# Shaping a minibinder against a Mesorhizobium DUF4440 protein

The target is a DUF4440 domain-containing protein from Mesorhizobium.

Target sequence: MLSGGTQETWVMSVTSDKPEHVATAFANAWNRHDMDEFASLFASDANFVNVVGVWWKNRSEIEAAHRATHDTMFRDSRLEGDISSVVELAPGLASVHYTWTLTGAFAPDGSPAGVRKGILLLIVQEGQSGWRIKVAQNTDIVPGAIAPAGSKG

Starting binder: MSKAERRKLFIKIADEYLEKLRELLKKLRKAIEEKNPSEEVKYRVKRIAERIYFRLMFIKYLPDLTREEVREIIEEVEEDIAILKEILEEIRAM

Predicted complex (target, then binder):
């Protein structure tokens, strides 16, 4: 039998060498619909508030919620976006704003949801294995209420 | 009631509310098509419906919820269903 050599499989910890790369890793895990990979991006005690105000208080809840939605309304969805802001808040602590577009989602009734847009805030903390999400807050950009900044109305 | 029996009950409750949501959304979709309310009203319906859906799926996917936790979630679902019904009547009255 011919030996094929040694193959090493690396965990996604390499994606955490800069705080903004956590947002890229978030999108990659979302797009693979790999909820083990997705959950691994979060600290065990992370908090996540989604676009409709549901608040998950730890990694286990975040994982369960995303397994549920990636089995259903997000199963064919694709998340794309740009890192819009990175602010160092303290040594080993940063905020990242990720402006996203979501396609391919389904509404609760099973119909196509159309194109969705929003802004994801991540507060990320550097540890021994790189940066992880400590707090996440997601905000929808509402199509019918979109007005220039400073609009009266 | 055993843990397994309790979980089956909670899933059944969530499924009953999912059916209520589906029926209410059919009525809302029809009313929206007939009356064409503002984008803000359409967004409110979508957001509230998604919130109900997320809460009910949370019940189905998290195995160790207590009876009290499920009751609190269902109370929030009931409040949101009431809001959707109010919106439906507002649209119909347009």
């Amino acid at each position: 039998m011919l030996s094929g050599g040694t193959q090493e499989t690396w965990v996604m910890s390499v994606t955490s060498d800069k705080p903004e790369h956590v947002a890229t890793a978030f999108a990659n895990a979302w797009n693979r619909h790999d909820m083990d990979e997705f959950a691994s991006l979060f600290a065990s005690d992370a908090n996540f508030v989604n676009v409709v105000g549901v608040w998950w208080k730890n990694r286990s809840e975040i994982e369960a919620a995303h397994r549920a939605t990636h089995d259903t309304m997000f199963r064919d969805s694709r998340l794309e976006g740009d890192i819009s802001s990175v602010v160092e808040l303290a040594p080993g602590l940063a905020s990242v704003h990720y402006t996203w577009t979501l396609t391919g989602a389904f509404a609760p009734d099973g119909s196509p949801a159309g194109v969705r847009k929003g802004i994801l805030l991540l507060i990320v903390q550097e540890g021994q294995s790189g940066w992880r999400i400590k707090v996440a807050q997601n905000t929808d950009i509402v199509p019918g209420a979109i007005a220039p900044a400073g609009s009266k109305g | 009631m055993s843990k397994a029996e309790r979980r089956k009950l909670f899933i059944k409750i969530a499924d009953e509310y999912l059916e209520k949501l589906r029926e209410l959304l059919k009525k809302l979709r029809k009313a929206i098509e007939e009356k064409n309310p503002s984008e803000e009203v359409k967004y409110r319906v979508k957001r509230i419906a998604e919130r109900i859906y997320f809460r009910l799926m949370f019940i189905k996917y998290l195995p160790d919820l207590t009876r009290e936790e499920v009751r609190e979630i269902i109370e929030e679902v009931e409040e949101d269903i009431a809001i959707l019904k109010e919106i439906l009547e507002e649209i119909r009255a347009m």

All structures and binding outcomes here come from prediction, not measurement.

## The middle of helix 2

Problem 1: Does M57W disrupt association with the target, relative to the parent (the best design so far)?

Solution: Yes, predicted association is severely disrupted. Binder M57 only grazes target A68, and tryptophan leaves the complex without a reliable pose. The large ring may not fit, though there are no contacts to confirm this.

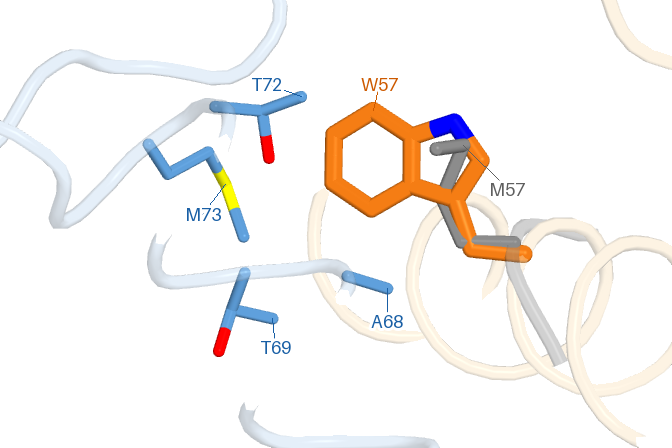
M57W near target A68, T69, T72 and M73, with the old side chain gray, the new one orange and target residues blue. The close-ups each come from a single predicted structure, whose polar contacts are dashed; some don't hold up in repeat predictions, and the text doesn't count them.

Problem 2: Which tag fits Y53F: better, worse or tie?

Solution: Better, by prediction, and it becomes the parent. Removing the hydroxyl trades a hydrogen bond to target T72 for packing against it, while contacts with target M73 and P108 remain. This largely nonpolar patch seems to prefer a plain ring. Binder Y61 and L62 also gain packing against target A64.

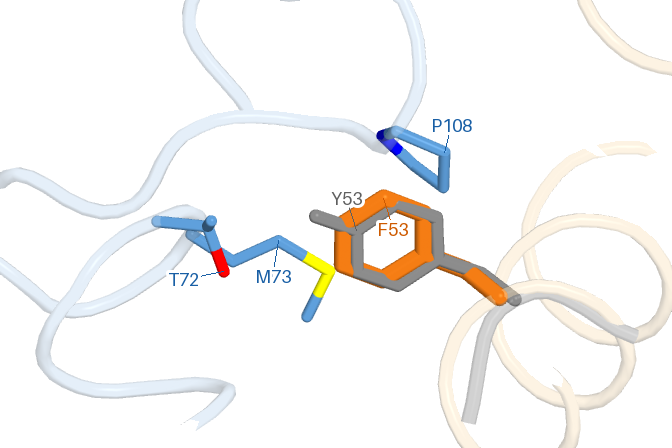
Y53F beside target T72, M73 and P108.

Problem 3: Does F53L improve binding?

Solution: No, predicted binding is worse, so F53 stays. Leucine reaches target M73 and P108 but loses T72, and new packing between binder A49 and target P108 does not compensate. The ring probably spans the patch better.

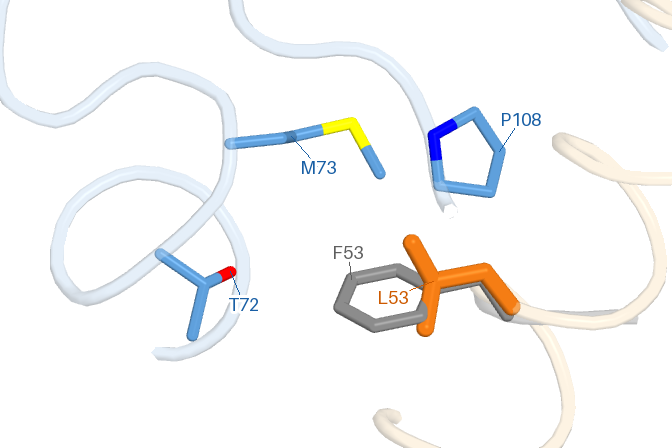
F53L beside target T72, M73 and P108.

## Along both helices

Problem 4: Would L21M, in helix 1, bind better or worse than the parent?

Solution: Neither; predicted binding is about the same, and ties leave the parent unchanged. Both side chains merely brush target P108.

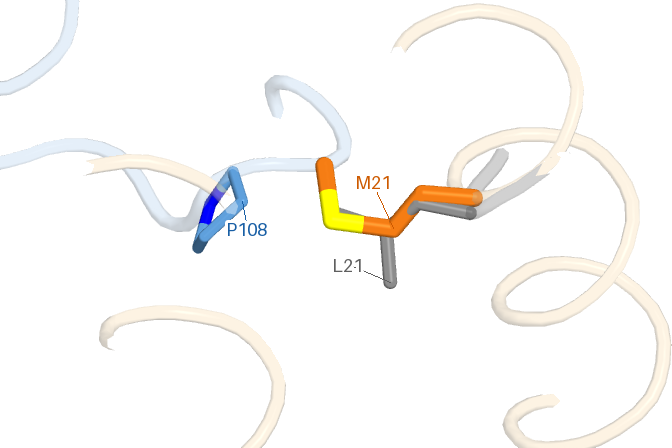
L21M near target P108.

Problem 5: Is F58N, in helix 2, at least as good as the parent?

Solution: Yes, it is predicted to match it. Packing against target W56 and E61 gives way to a hydrogen bond with W56, which may offset the lost ring. Neighboring binder residues F54, Y61 and L62 also shift their packing.

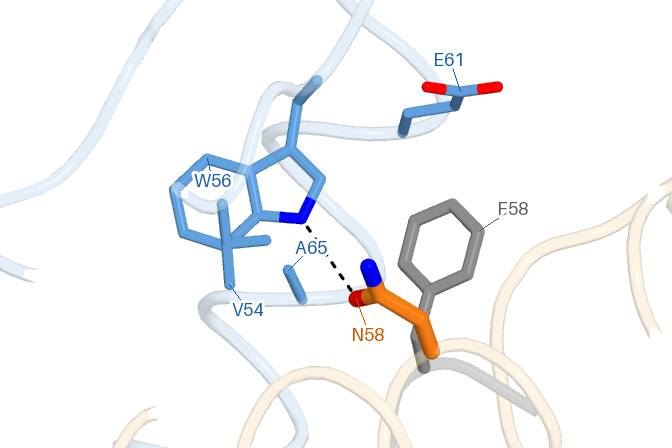
F58N with target V54, W56, E61 and A65.

Problem 6: Should R29N, in helix 1, go into affinity maturation?

Solution: It is optional; modelled binding seems unaffected. The salt bridge to target D109 becomes a hydrogen bond, suggesting that the charge is dispensable.

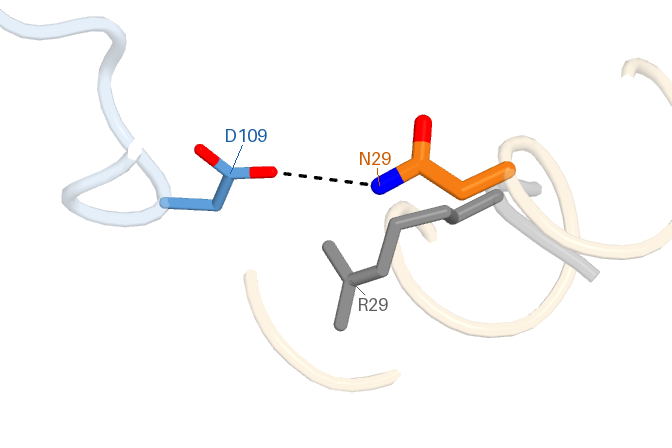
R29N near target D109.

Problem 7: Does R51D, in helix 2, disrupt association?

Solution: Yes, predicted association is far weaker. Aspartate still rests against target V52 but loses arginine's hydrogen bond to that residue's backbone, probably because it is short and cannot donate one. A new bond from binder K46 to the target's A113 backbone does not rescue it.

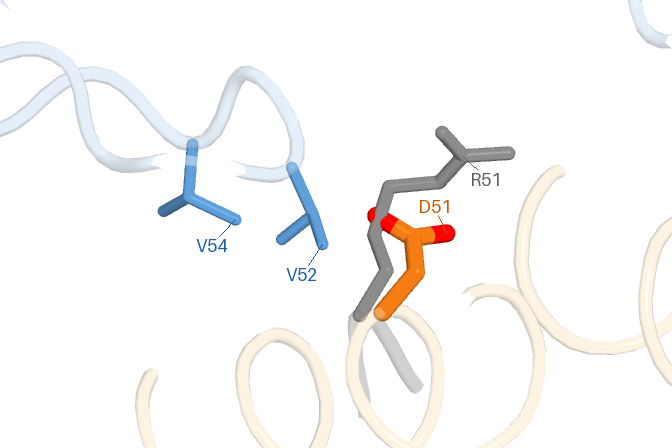
R51D beside target V52 and V54.

Problem 8: Is R51I better, worse or a tie?

Solution: Worse, by prediction, so R51 stays. Isoleucine also keeps the packing against target V52 and loses the backbone bond, suggesting that nonpolar contact alone is insufficient. Aspartate's negative charge may explain its larger penalty.

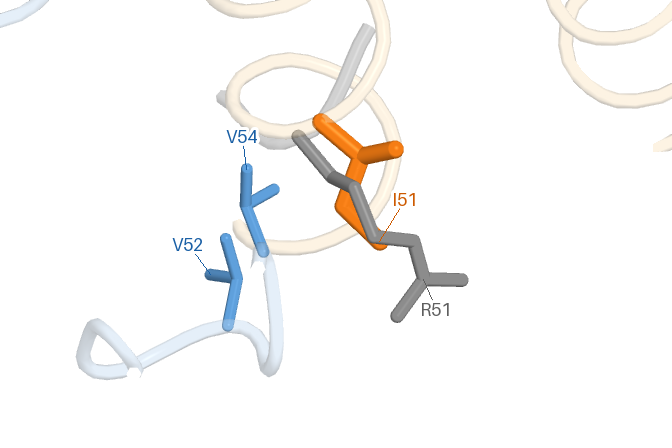
R51I beside target V52 and V54.

Problem 9: Does F54Q, in helix 2, improve binding?

Solution: Yes, predicted binding rises sharply, making this the parent. Phenylalanine lies against target V52, W56, T69 and F74. Glutamine keeps only T69 of these but hydrogen-bonds to target N50, so satisfying that polar group seems to outweigh the lost packing. Binder R47, R51 and F58 also gain contacts with target R116, V54 and A65, respectively, while binder M57 eases off target A68.

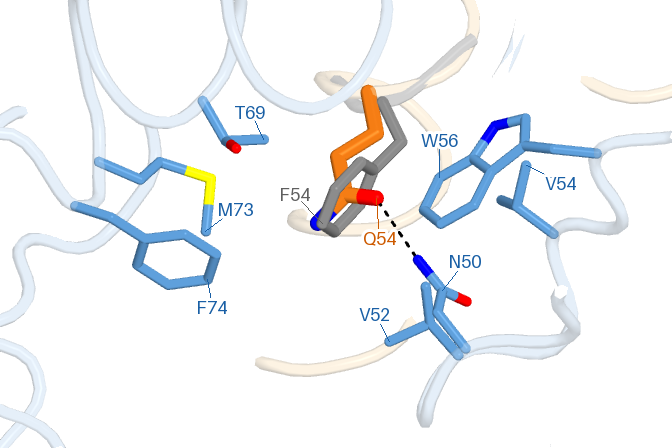
F54Q among target N50, V52, V54, W56, T69, M73 and F74.

## The end of helix 2, its loop and helix 1

Problem 10: Would F58H bind better or worse than the parent?

Solution: Worse, in the prediction. Phenylalanine covers target W56, E61 and A65, whereas histidine holds only E61. The asparagine tolerated in an earlier parent keeps a link to W56, so that contact may matter more than having a ring.

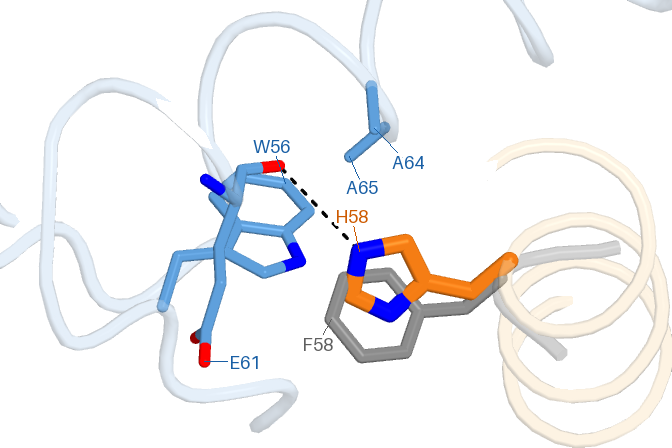
F58H with target W56, E61, A64 and A65.

Problem 11: Does R29A meet the bar set by the parent?

Solution: Yes, its computed binding matches. Alanine gives up the salt bridge to target D109 and makes no lasting contact, which suggests the bridge contributes little.

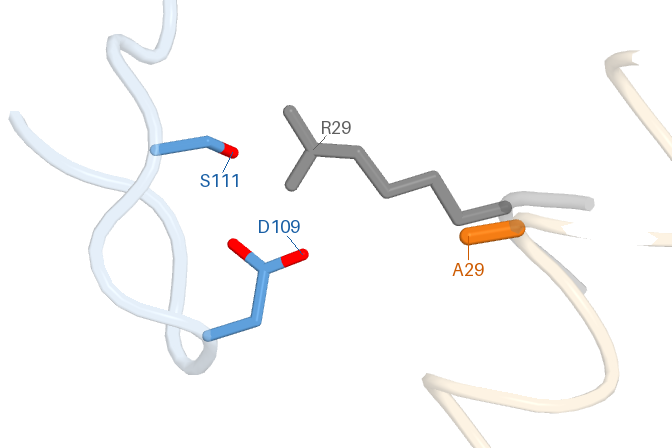
R29A near target D109 and S111.

Problem 12: Should L62P, in the loop after helix 2, go into affinity maturation?

Solution: No; it is predicted to undermine binding. Leucine sits against target A64, which proline only skims. Binder F58 also loses target W56, and binder Y61 loses target A64. Proline's constrained backbone may unsettle the end of the helix.

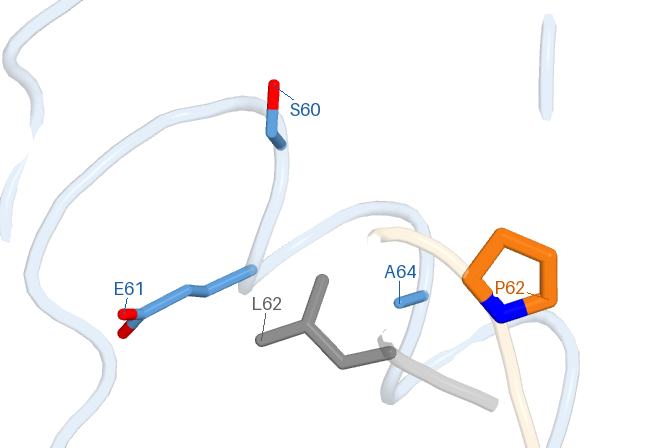
L62P near target S60, E61 and A64.

Problem 13: Does R29K disrupt association?

Solution: No, predicted association is unaffected. Lysine keeps the positive charge without holding onto target D109, again suggesting that this pairing is expendable.

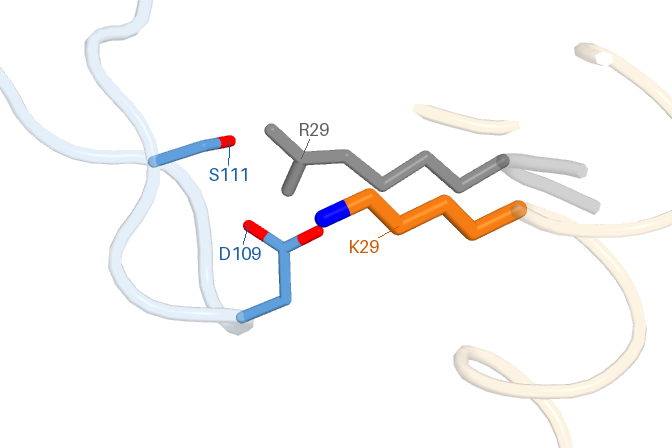
R29K near target D109 and S111.

Problem 14: How should Y61R, at the end of helix 2, be tagged: better, worse or tie?

Solution: Worse, by a wide predicted margin. Tyrosine lies across target A64, R67, A68 and D71 and hydrogen-bonds to D71. Arginine forms a salt bridge with D71 but packs against only R67 and A68. A flexible, charged chain seems a poor substitute for a flat ring on this target helix.

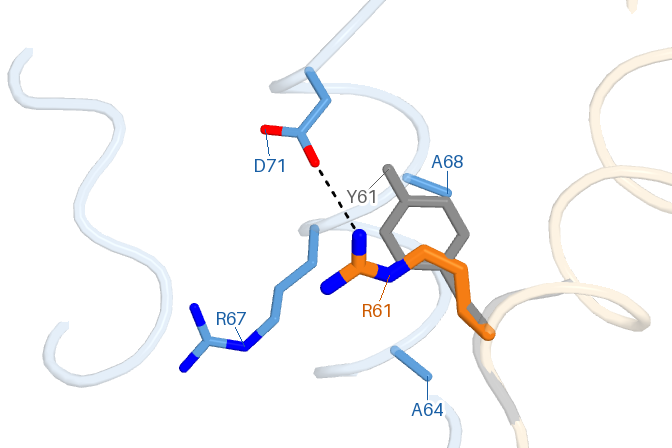
Y61R against target A64, R67, A68 and D71.

Problem 15: Does L62K improve binding?

Solution: Yes, predicted binding goes up, and the substitution joins the parent. Lysine keeps leucine's contact with target A64, adds packing against target S60 and E61, and hydrogen-bonds to S60. Its long stem and polar tip plausibly suit this mixed surface. Binder F58 also picks up target A64.

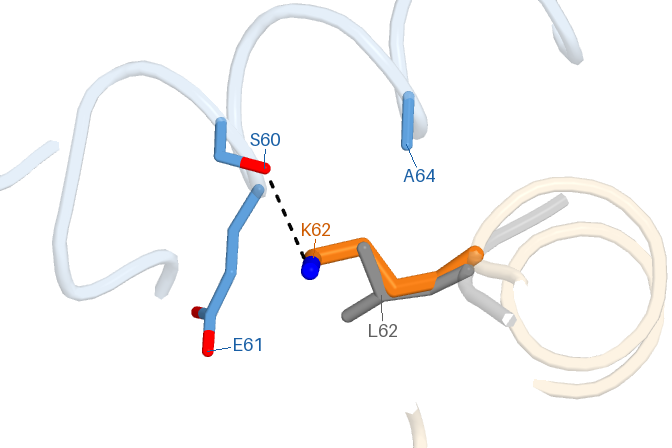
L62K near target S60, E61 and A64.

Problem 16: Would R29Q bind better or worse than the parent?

Solution: Neither; modelled binding is about the same. The salt bridge to target D109 fades to a glancing touch, at no apparent cost, as in earlier rounds here.

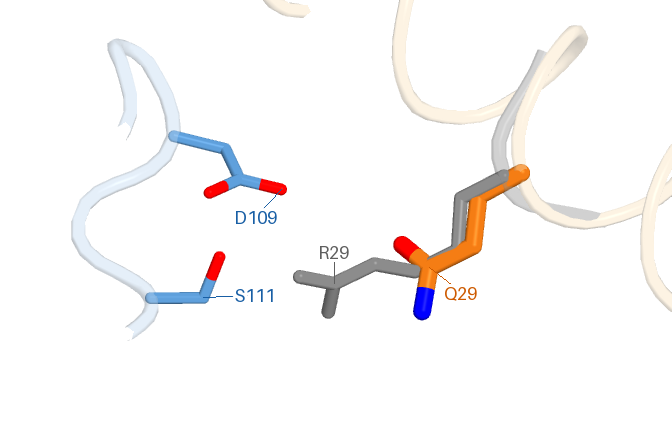
R29Q near target D109 and S111.

## The target-facing side of helix 2

Problem 17: Is M57H at least as good as the parent?

Solution: Yes, it is predicted to match it. Both residues only graze target A68 and T72, while binder Q54 gains packing against target M73. Histidine presumably fits where the larger tryptophan does not.

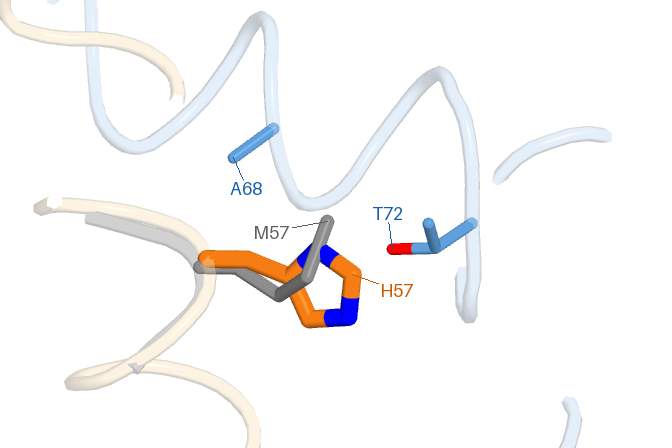
M57H near target A68 and T72.

Problem 18: Should R47W go into affinity maturation?

Solution: It is optional; predicted binding seems unaffected, so R47 stays. Tryptophan loses the salt bridge to target D140 but removes a positive charge near target R116. It also keeps packing against target V52 and hydrogen-bonds to the target's V51 backbone. These changes may cancel out.

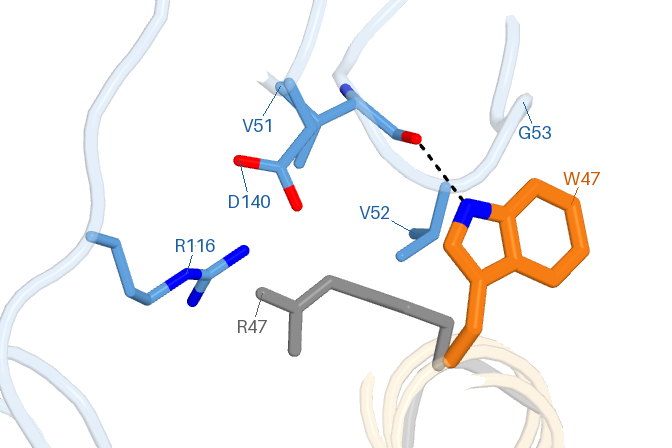
R47W with target V51, V52, G53, R116 and D140.

## The whole interface

The best design carries Y53F+F54Q+L62K. It has a confidently modelled interface and is predicted to bind far better than the start.

Final binder: MSKAERRKLFIKIADEYLEKLRELLKKLRKAIEEKNPSEEVKYRVKRIAERIFQRLMFIKYKPDLTREEVREIIEEVEEDIAILKEILEEIRAM

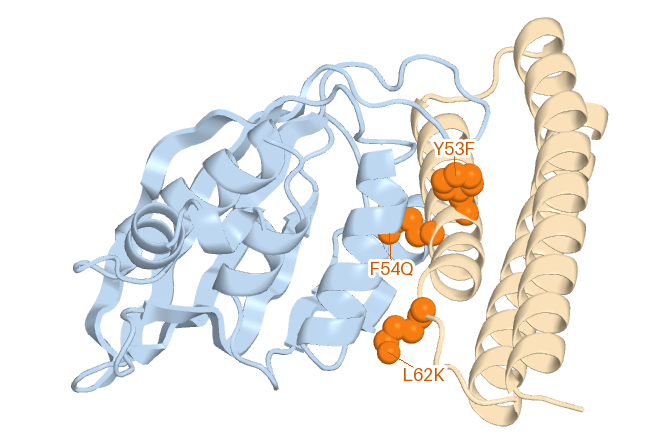
The final complex, with the target pale blue, the binder pale orange and side chains that differ from the start as orange spheres.

The predictions favor an interface carried by the binder's helix 2 and the loop after it. Position 51 does best with arginine, which bonds to the target's V52 backbone. Position 53 prefers phenylalanine across target T72, M73 and P108, and position 54 prefers a polar amide that reaches target N50. Further along, the models favor a residue at 58 that engages target W56, tyrosine at 61 against the target's helix, and lysine at 62 reaching target S60.

Binder positions 21, 29 and 47 tolerate the substitutions tried. The predictions argue against aspartate or isoleucine at 51, leucine at 53, tryptophan at 57, histidine at 58, arginine at 61 and proline at 62. Overall, they favor close packing and well-placed hydrogen bonds over salt bridges for their own sake.